Side-chain changes in a minibinder against FdhD

The binder covered a mixed surface of the sulfur carrier protein FdhD from an unclassified Candidatus Eisenbacteria organism: exposed strands, neighbouring helices and several loops, with nonpolar patches set among charged residues. All structures and effects described here came from computation, and none was measured experimentally.

Target sequence: MTRRITRLGAGTIERAEDRVAVEGALEIRVDGRPLAVTLRTPGHDRELALGFLAGEGVIRRADEIAGIREVAADCADQPDAVEIALAPGVRLDWTRLERHFAASSACGLCGRAHLESLRAGLAPMPRGAALHPAALEALPERLEGAQEAFAATGGIHAAAYCDGSLAVRALREDVGRHNAVDKVAGRLLEDGRYPAGTGLLWVSGRAGAEIVLKAARARIPVLCAVGAPSSLAIELAEAAGMTLIGFLRRGRMNVYCGAERLGA

Starting binder, 87 residues: DDEEENERMMRIILIAVLKAAIRQFRRYREDNDDDDDDDEEEQKFIQKAYRKFMRKLKKIKKKKGIKFSKEQLKRFPHLFRFAIKRF

Here is the predicted structure of the unmutated complex.
Amino acid sequence: MTRRITRLGAGTIERAEDRVAVEGALEIRVDGRPLAVTLRTPGHDRELALGFLAGEGVIRRADEIAGIREVAADCADQPDAVEIALAPGVRLDWTRLERHFAASSACGLCGRAHLESLRAGLAPMPRGAALHPAALEALPERLEGAQEAFAATGGIHAAAYCDGSLAVRALREDVGRHNAVDKVAGRLLEDGRYPAGTGLLWVSGRAGAEIVLKAARARIPVLCAVGAPSSLAIELAEAAGMTLIGFLRRGRMNVYCGAERLGA
Amino acid sequence: DDEEENERMMRIILIAVLKAAIRQFRRYREDNDDDDDDDEEEQKFIQKAYRKFMRKLKKIKKKKGIKFSKEQLKRFPHLFRFAIKRF
């Protein structure tokens, strides 16, 4: 979206145009019960809801879903919604899920302990096939050129999944960094590529601990970020047997763990 | 009926504060784009946004006489904290 703005700085006033990302509230519901609310970039709500459920460990496979219904807000101050119907025989422990989301919202030591517990419940990644470093060095230019909204607004996040040949299979943008990853995961679920077992997840922002867990649940062994990883993200990625790459820009990268996948 | 309307009001407050917080957080990141040290600052920002949400809930409760149930006051703050941590 393009908006006229007034730019102020260093004692100057100018009139300009700026493109801003469209955002709106979305509520994700499972069998009629609200599970989460987020602000997202409209356009891929089915993918976002599916990827959210998989990334939070609510579902593991696409066949656990019987139906998805998009519900538009009935007025501007209410969220849009995605209604997920679970497949017959699939049952959720709602008490456990309530504790999971409460713990996930905790800050400090309780939140860290919860993330460590979630990682410990996942099998380590297999070593798998090596990825060629030269192909990774070329990836930022390929993906930055494909990010039309990011180039225009500067305030949107992106995520991409590249398979074992580094072909880009999904590229999604969102105002929320976790939402972009969930959209990619949801695309993979709809394409029958979740869990993946190979390839990489690329994110335009920081590699946070929760992003590491989302990649691990998707069984994507390599996580690449343009920005810095957090210390907890590095610890979780190493414990999961993943390759974690940060500061991936213009043919450079910092490898924080799992360098063996890169032929080192 | 009253519970449904209270939930509608809580969603309005949640969405409004969340939009304002995300706008401010987005500006913070632009100003500190190449900064390597921000986990503690991000947590401080999230806590500040959460306190703002709780203050608005308290103000609306007093000003409009709305009585939120104990379950509503438990659930919506969790939804807010979870949502703000995602962006």

The binder's first helix lay across the target's strands and the loop from D74 to P79. Its acidic second helix faced the target's R177 and R206, while its third met the target's helices around F52 and F101. Each mutant was made from, and compared with, the running best.

1. E42D, in the second helix, left predicted binding about the same. The glutamate had formed a salt bridge with the target's R177, which the shorter aspartate did not keep. That ion pair seemed dispensable, and the starting design remained the running best.

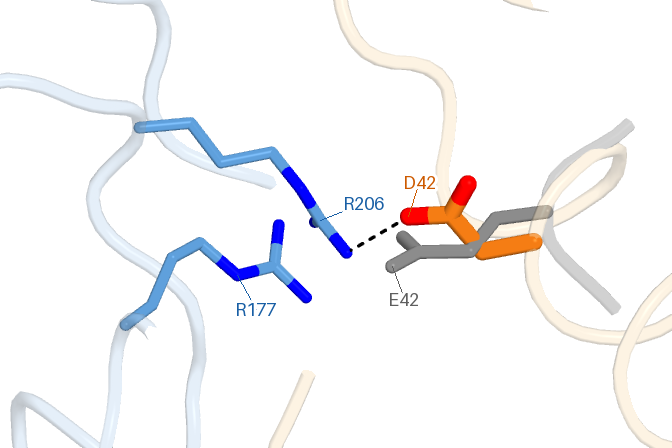
E42D near the target's R177 and R206, with the old side chain gray, the new one orange and target residues blue. The close-ups each come from a single predicted structure, whose polar contacts are dashed; a bond that most other predictions lack is treated as absent in the text.

2. With R23L, in the first helix, predicted binding was essentially unchanged. Neither arginine nor leucine made lasting contact with the target, so the added hydrophobic surface apparently had no partner. The change was dropped.

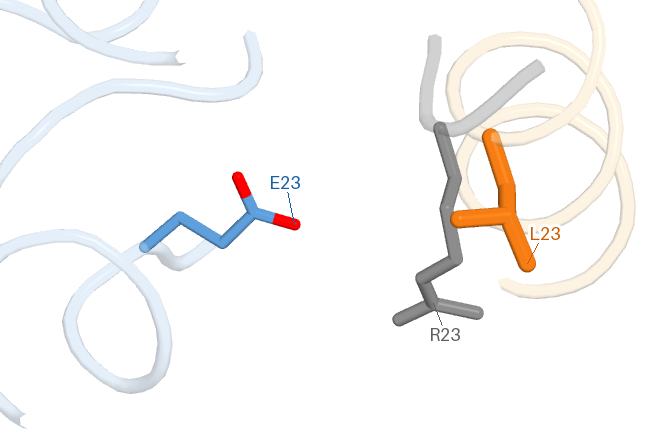
R23L and the target's E23.

3. R29N made no appreciable difference to predicted binding and was not kept. The binder's arginine had hydrogen-bonded to the target's H157 while sitting near the like-charged R177. Asparagine did neither, so a lost bond and relieved repulsion may have cancelled.

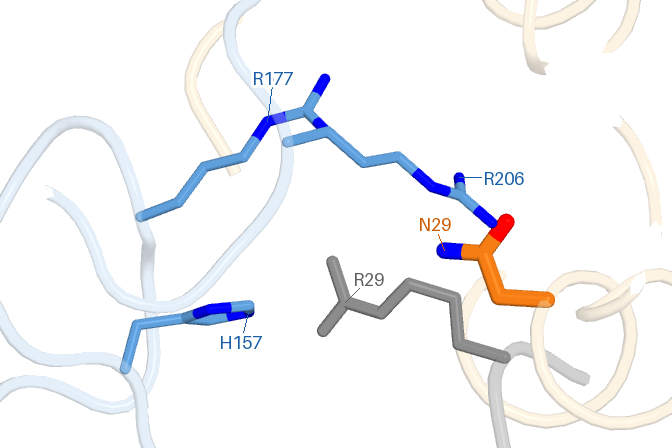
R29N with the target's H157, R177 and R206.

4. The L79F mutant was predicted to bind more tightly. From the third helix, leucine had reached only the target's A36, whereas phenylalanine lay along P34, L35, A36 and V37. The broad ring probably covered this nonpolar strand more completely, and the mutant became the running best.

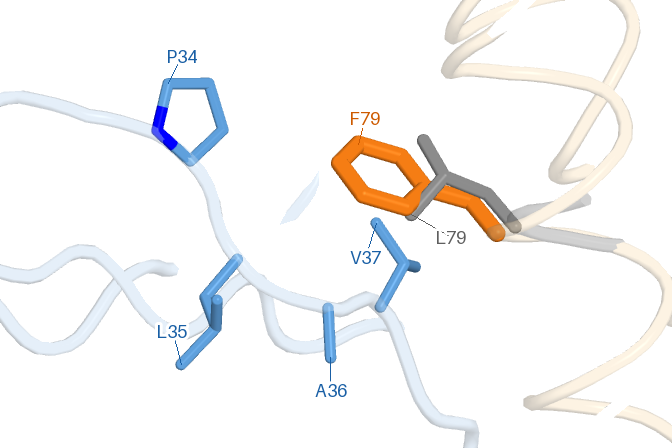
L79F beside the target's P34, L35, A36 and V37.

5. F87M, at the binder's C terminus, was predicted to bind about as tightly as the running best. Phenylalanine had rested against the target's L39, V175 and G176, with a backbone hydrogen bond to R177. Methionine retained only V175 and G176, which suggested that a flexible nonpolar side chain could suffice. Phenylalanine stayed.

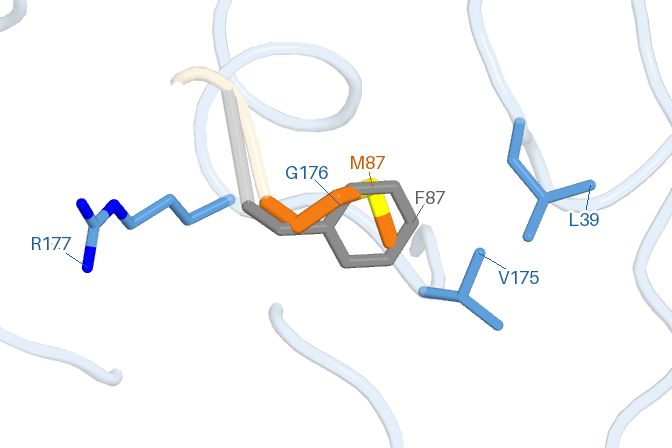
F87M with the target's L39, V175, G176 and R177.

6. R81Y, in the third helix, was predicted to bind more weakly. Arginine had only grazed the target's S105 and C107. Tyrosine settled against S105, but the binder shifted, and its first helix lost contacts with the target's V37, L39 and Q78. Accommodating the rigid ring may have cost more than it gained, and the change was discarded.

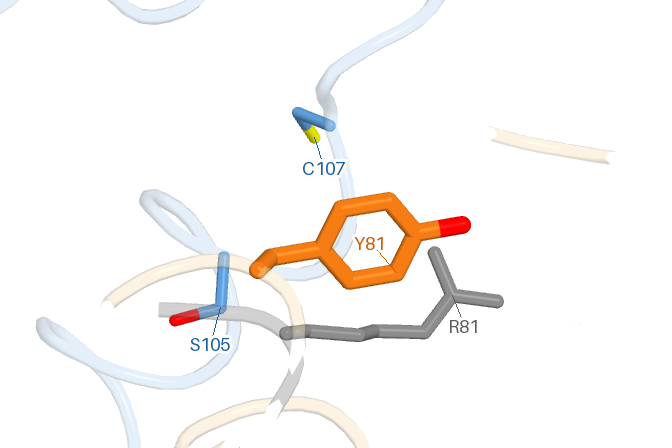
R81Y next to the target's S105 and C107.

7. Together, R11N, R75F and K85Y were predicted to bind far more weakly. The binder's R11 had paired with the target's E27, R75 had brushed its P34, and K85 had hydrogen-bonded to the backbone of its S104 and A106. The mutant could not be placed reliably on the target, so new contacts could not be read and no single change could be blamed. None was kept.

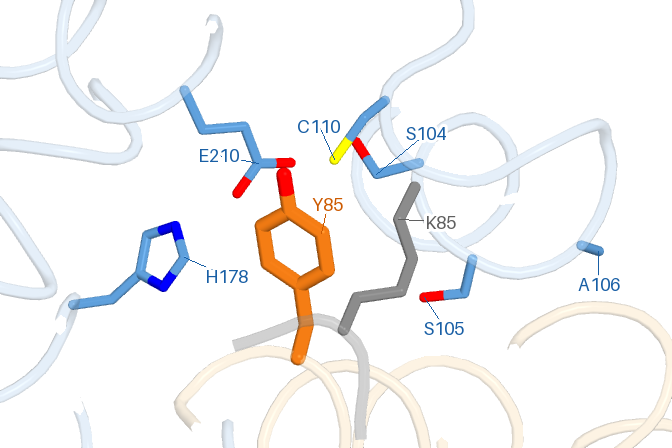
K85Y with the target's S104, S105, A106, C110, H178 and E210.

8. Predicted binding held level with F82Y, in the third helix. Both rings nestled among the target's F52, E56, F101 and S104, and tyrosine added a hydrogen bond to E56. The bond may only have repaid the cost of taking the hydroxyl out of water. Phenylalanine was retained.

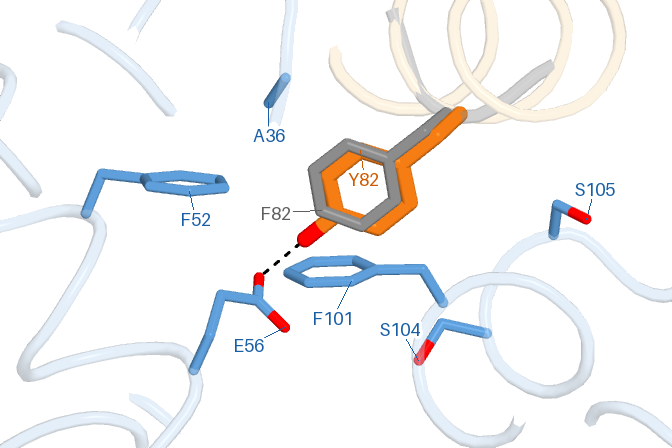
F82Y among the target's A36, F52, E56, F101, S104 and S105.

9. D38G had no clear effect on predicted binding and was set aside. Neither residue engaged the target from this second-helix position, consistent with the aspartate contributing little to the interface.

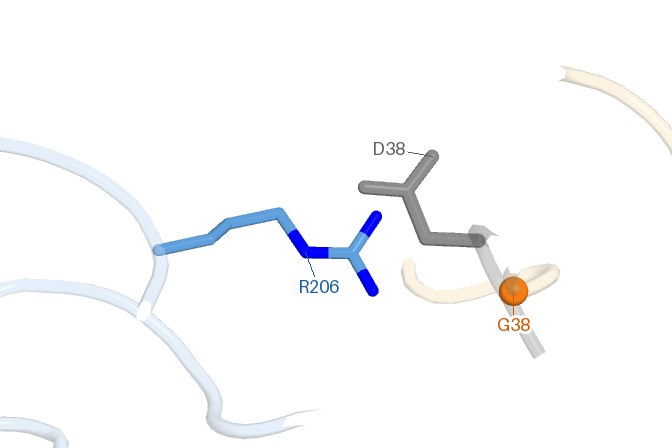
D38G and the target's R206.

10. F87Q was predicted to bind far more weakly and was dropped. Glutamine merely skimmed the target's H157 and V175 to H178, without the phenylalanine's L39 contact or backbone bond to R177. Farther away, the binder's R8 let go of the target's D74 and Q78. Since methionine had been tolerated, the likely problem was a polar amide on a nonpolar patch.

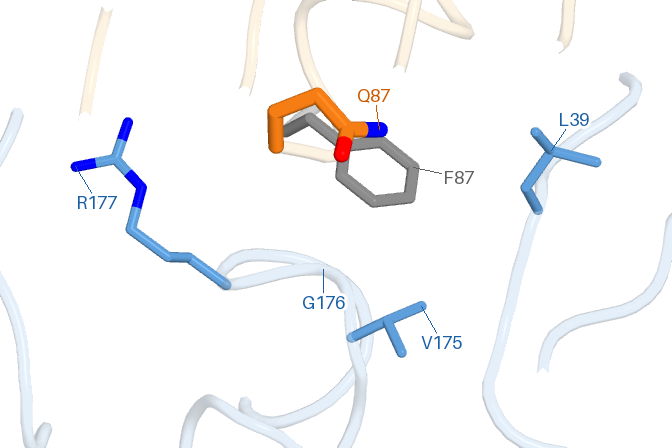
F87Q with the target's L39, V175, G176 and R177.

11. For K85N, in the third helix, predicted binding scarcely moved. Asparagine lost the lysine's hydrogen bonds to the backbone of the target's S104 and A106, only brushing S105 and H178. Those bonds may have been worth little, or a new salt bridge from the binder's E42 to the target's R206 compensated. Lysine stayed.

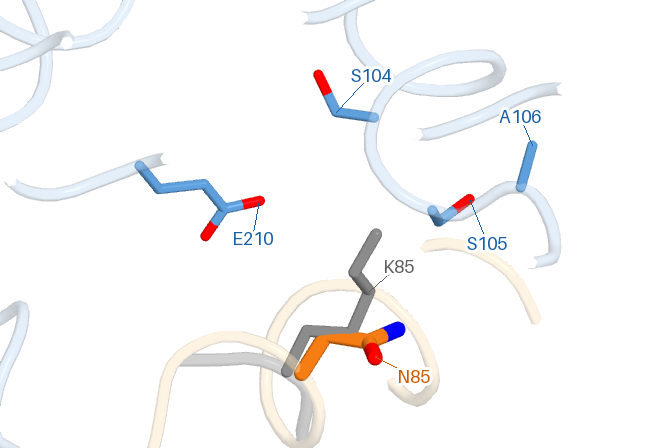
K85N near the target's S104, S105, A106 and E210.

12. The combination R8T, L18V and R75F was predicted to bind much more weakly and was discarded. The binder's R8 had held the target's D74 and Q78, L18 had leaned on its L39, and R75 had lain near its P34. No dependable binding arrangement emerged. R75F was shared with mutant 7, which made it a suspect, but it was never tested alone.

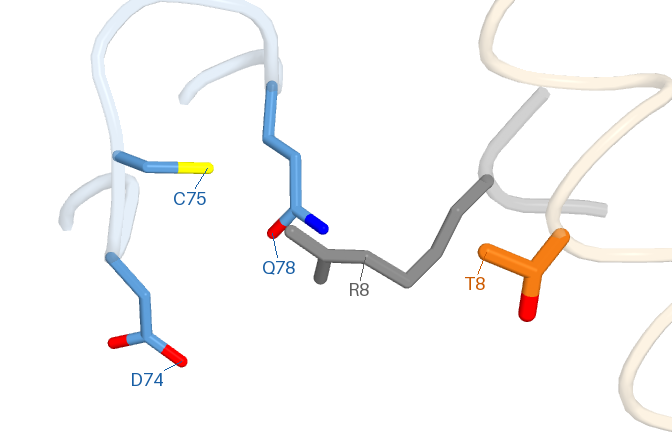
R8T with the target's D74, C75 and Q78.

13. Q43W, in the second helix, brought no real change in predicted binding. Glutamine had touched the target's C107, and tryptophan extended this to A106. Contacts elsewhere, including that of the binder's L18 with the target's L39, slipped and perhaps offset the gain. The change was not carried forward.

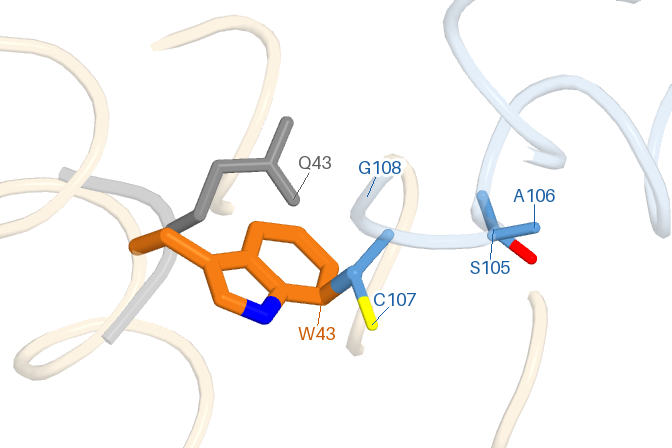
Q43W beside the target's S105, A106, C107 and G108.

14. D33S left predicted binding much as it was. The position lay in a binder loop away from the target, and neither side chain made a persistent contact. The running best still carried L79F alone.

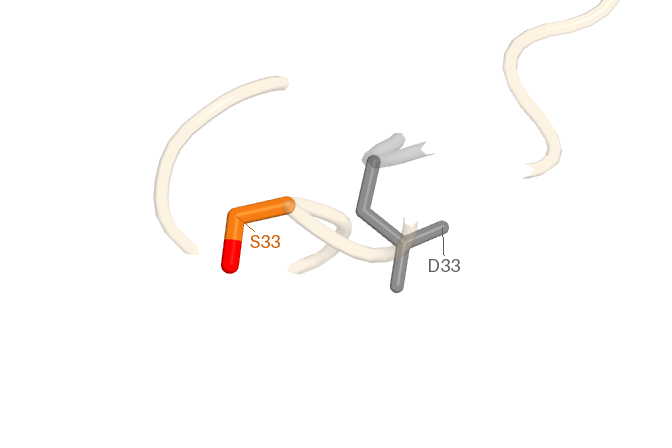
D33S, with no target residue close enough to be drawn.

15. With I22M, in the first helix, the design was predicted to bind more tightly. Isoleucine had contacted the target's L39, while the longer, unbranched methionine reached both L39 and V175. This probably filled the nonpolar patch better, although the binder's F87 gave up V175 and G176. The change joined the running best.

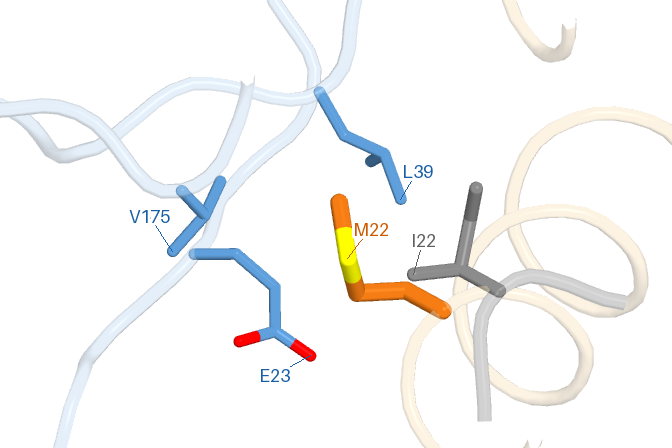
I22M with the target's E23, L39 and V175.

16. R11K, Q43E and H78R together were predicted to bind more tightly, and all were kept. The binder's K11 preserved the salt bridge to the target's E27 and the contact with P79, though it sat near the target's like-charged R29. E43 touched the target's C107, where glutamine had no lasting contact in the running best. R78 reached the target's F101 as well as A102, plausibly through its long aliphatic stem. The gain could not be assigned to any one change.

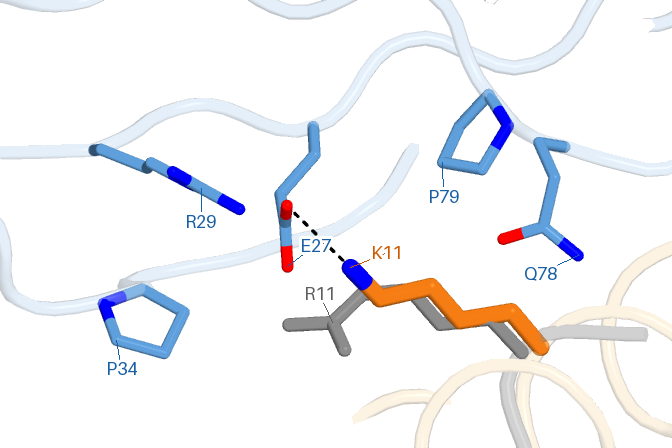
R11K with the target's E27, R29, P34, Q78 and P79.

The best design overall carried R11K, I22M, Q43E, H78R and L79F. It was predicted to bind far more tightly than the start, with a confidently modelled interface.

Final binder: DDEEENERMMKIILIAVLKAAMRQFRRYREDNDDDDDDDEEEEKFIQKAYRKFMRKLKKIKKKKGIKFSKEQLKRFPRFFRFAIKRF

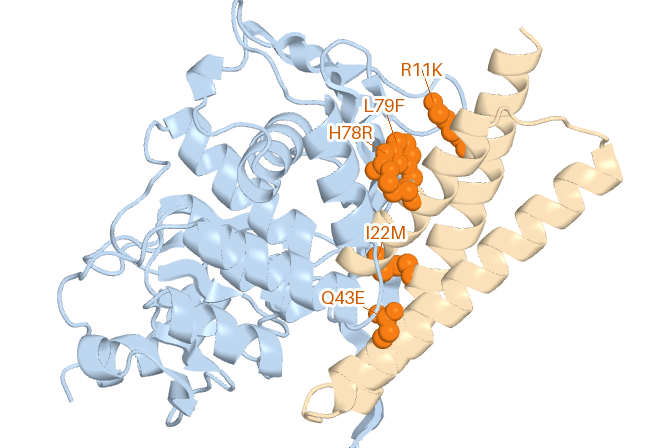
The whole final complex, with the target pale blue, the binder pale orange and side chains that differ from the start as orange spheres.

For this target, the predictions favored fuller coverage of its nonpolar patches. That meant phenylalanine at binder position 79 along the target's P34 to V37, methionine at 22 over its L39 and V175, and phenylalanine or methionine at 87. Either phenylalanine or tyrosine suited position 82, between the target's F52 and F101.

Charged residues completed the modelled interface: the binder's R8 paired with the target's D74, K11 with E27, and R86 with E56 and D182, though none was tested alone. Binder R78 and E43 were favored only as a set with K11. Individual polar contacts at binder positions 29, 42 and 85 appeared expendable, and changes at 23, 33 and 38 offered nothing. The predictions argued against glutamine at 87, tyrosine at 81, and both combinations containing R75F.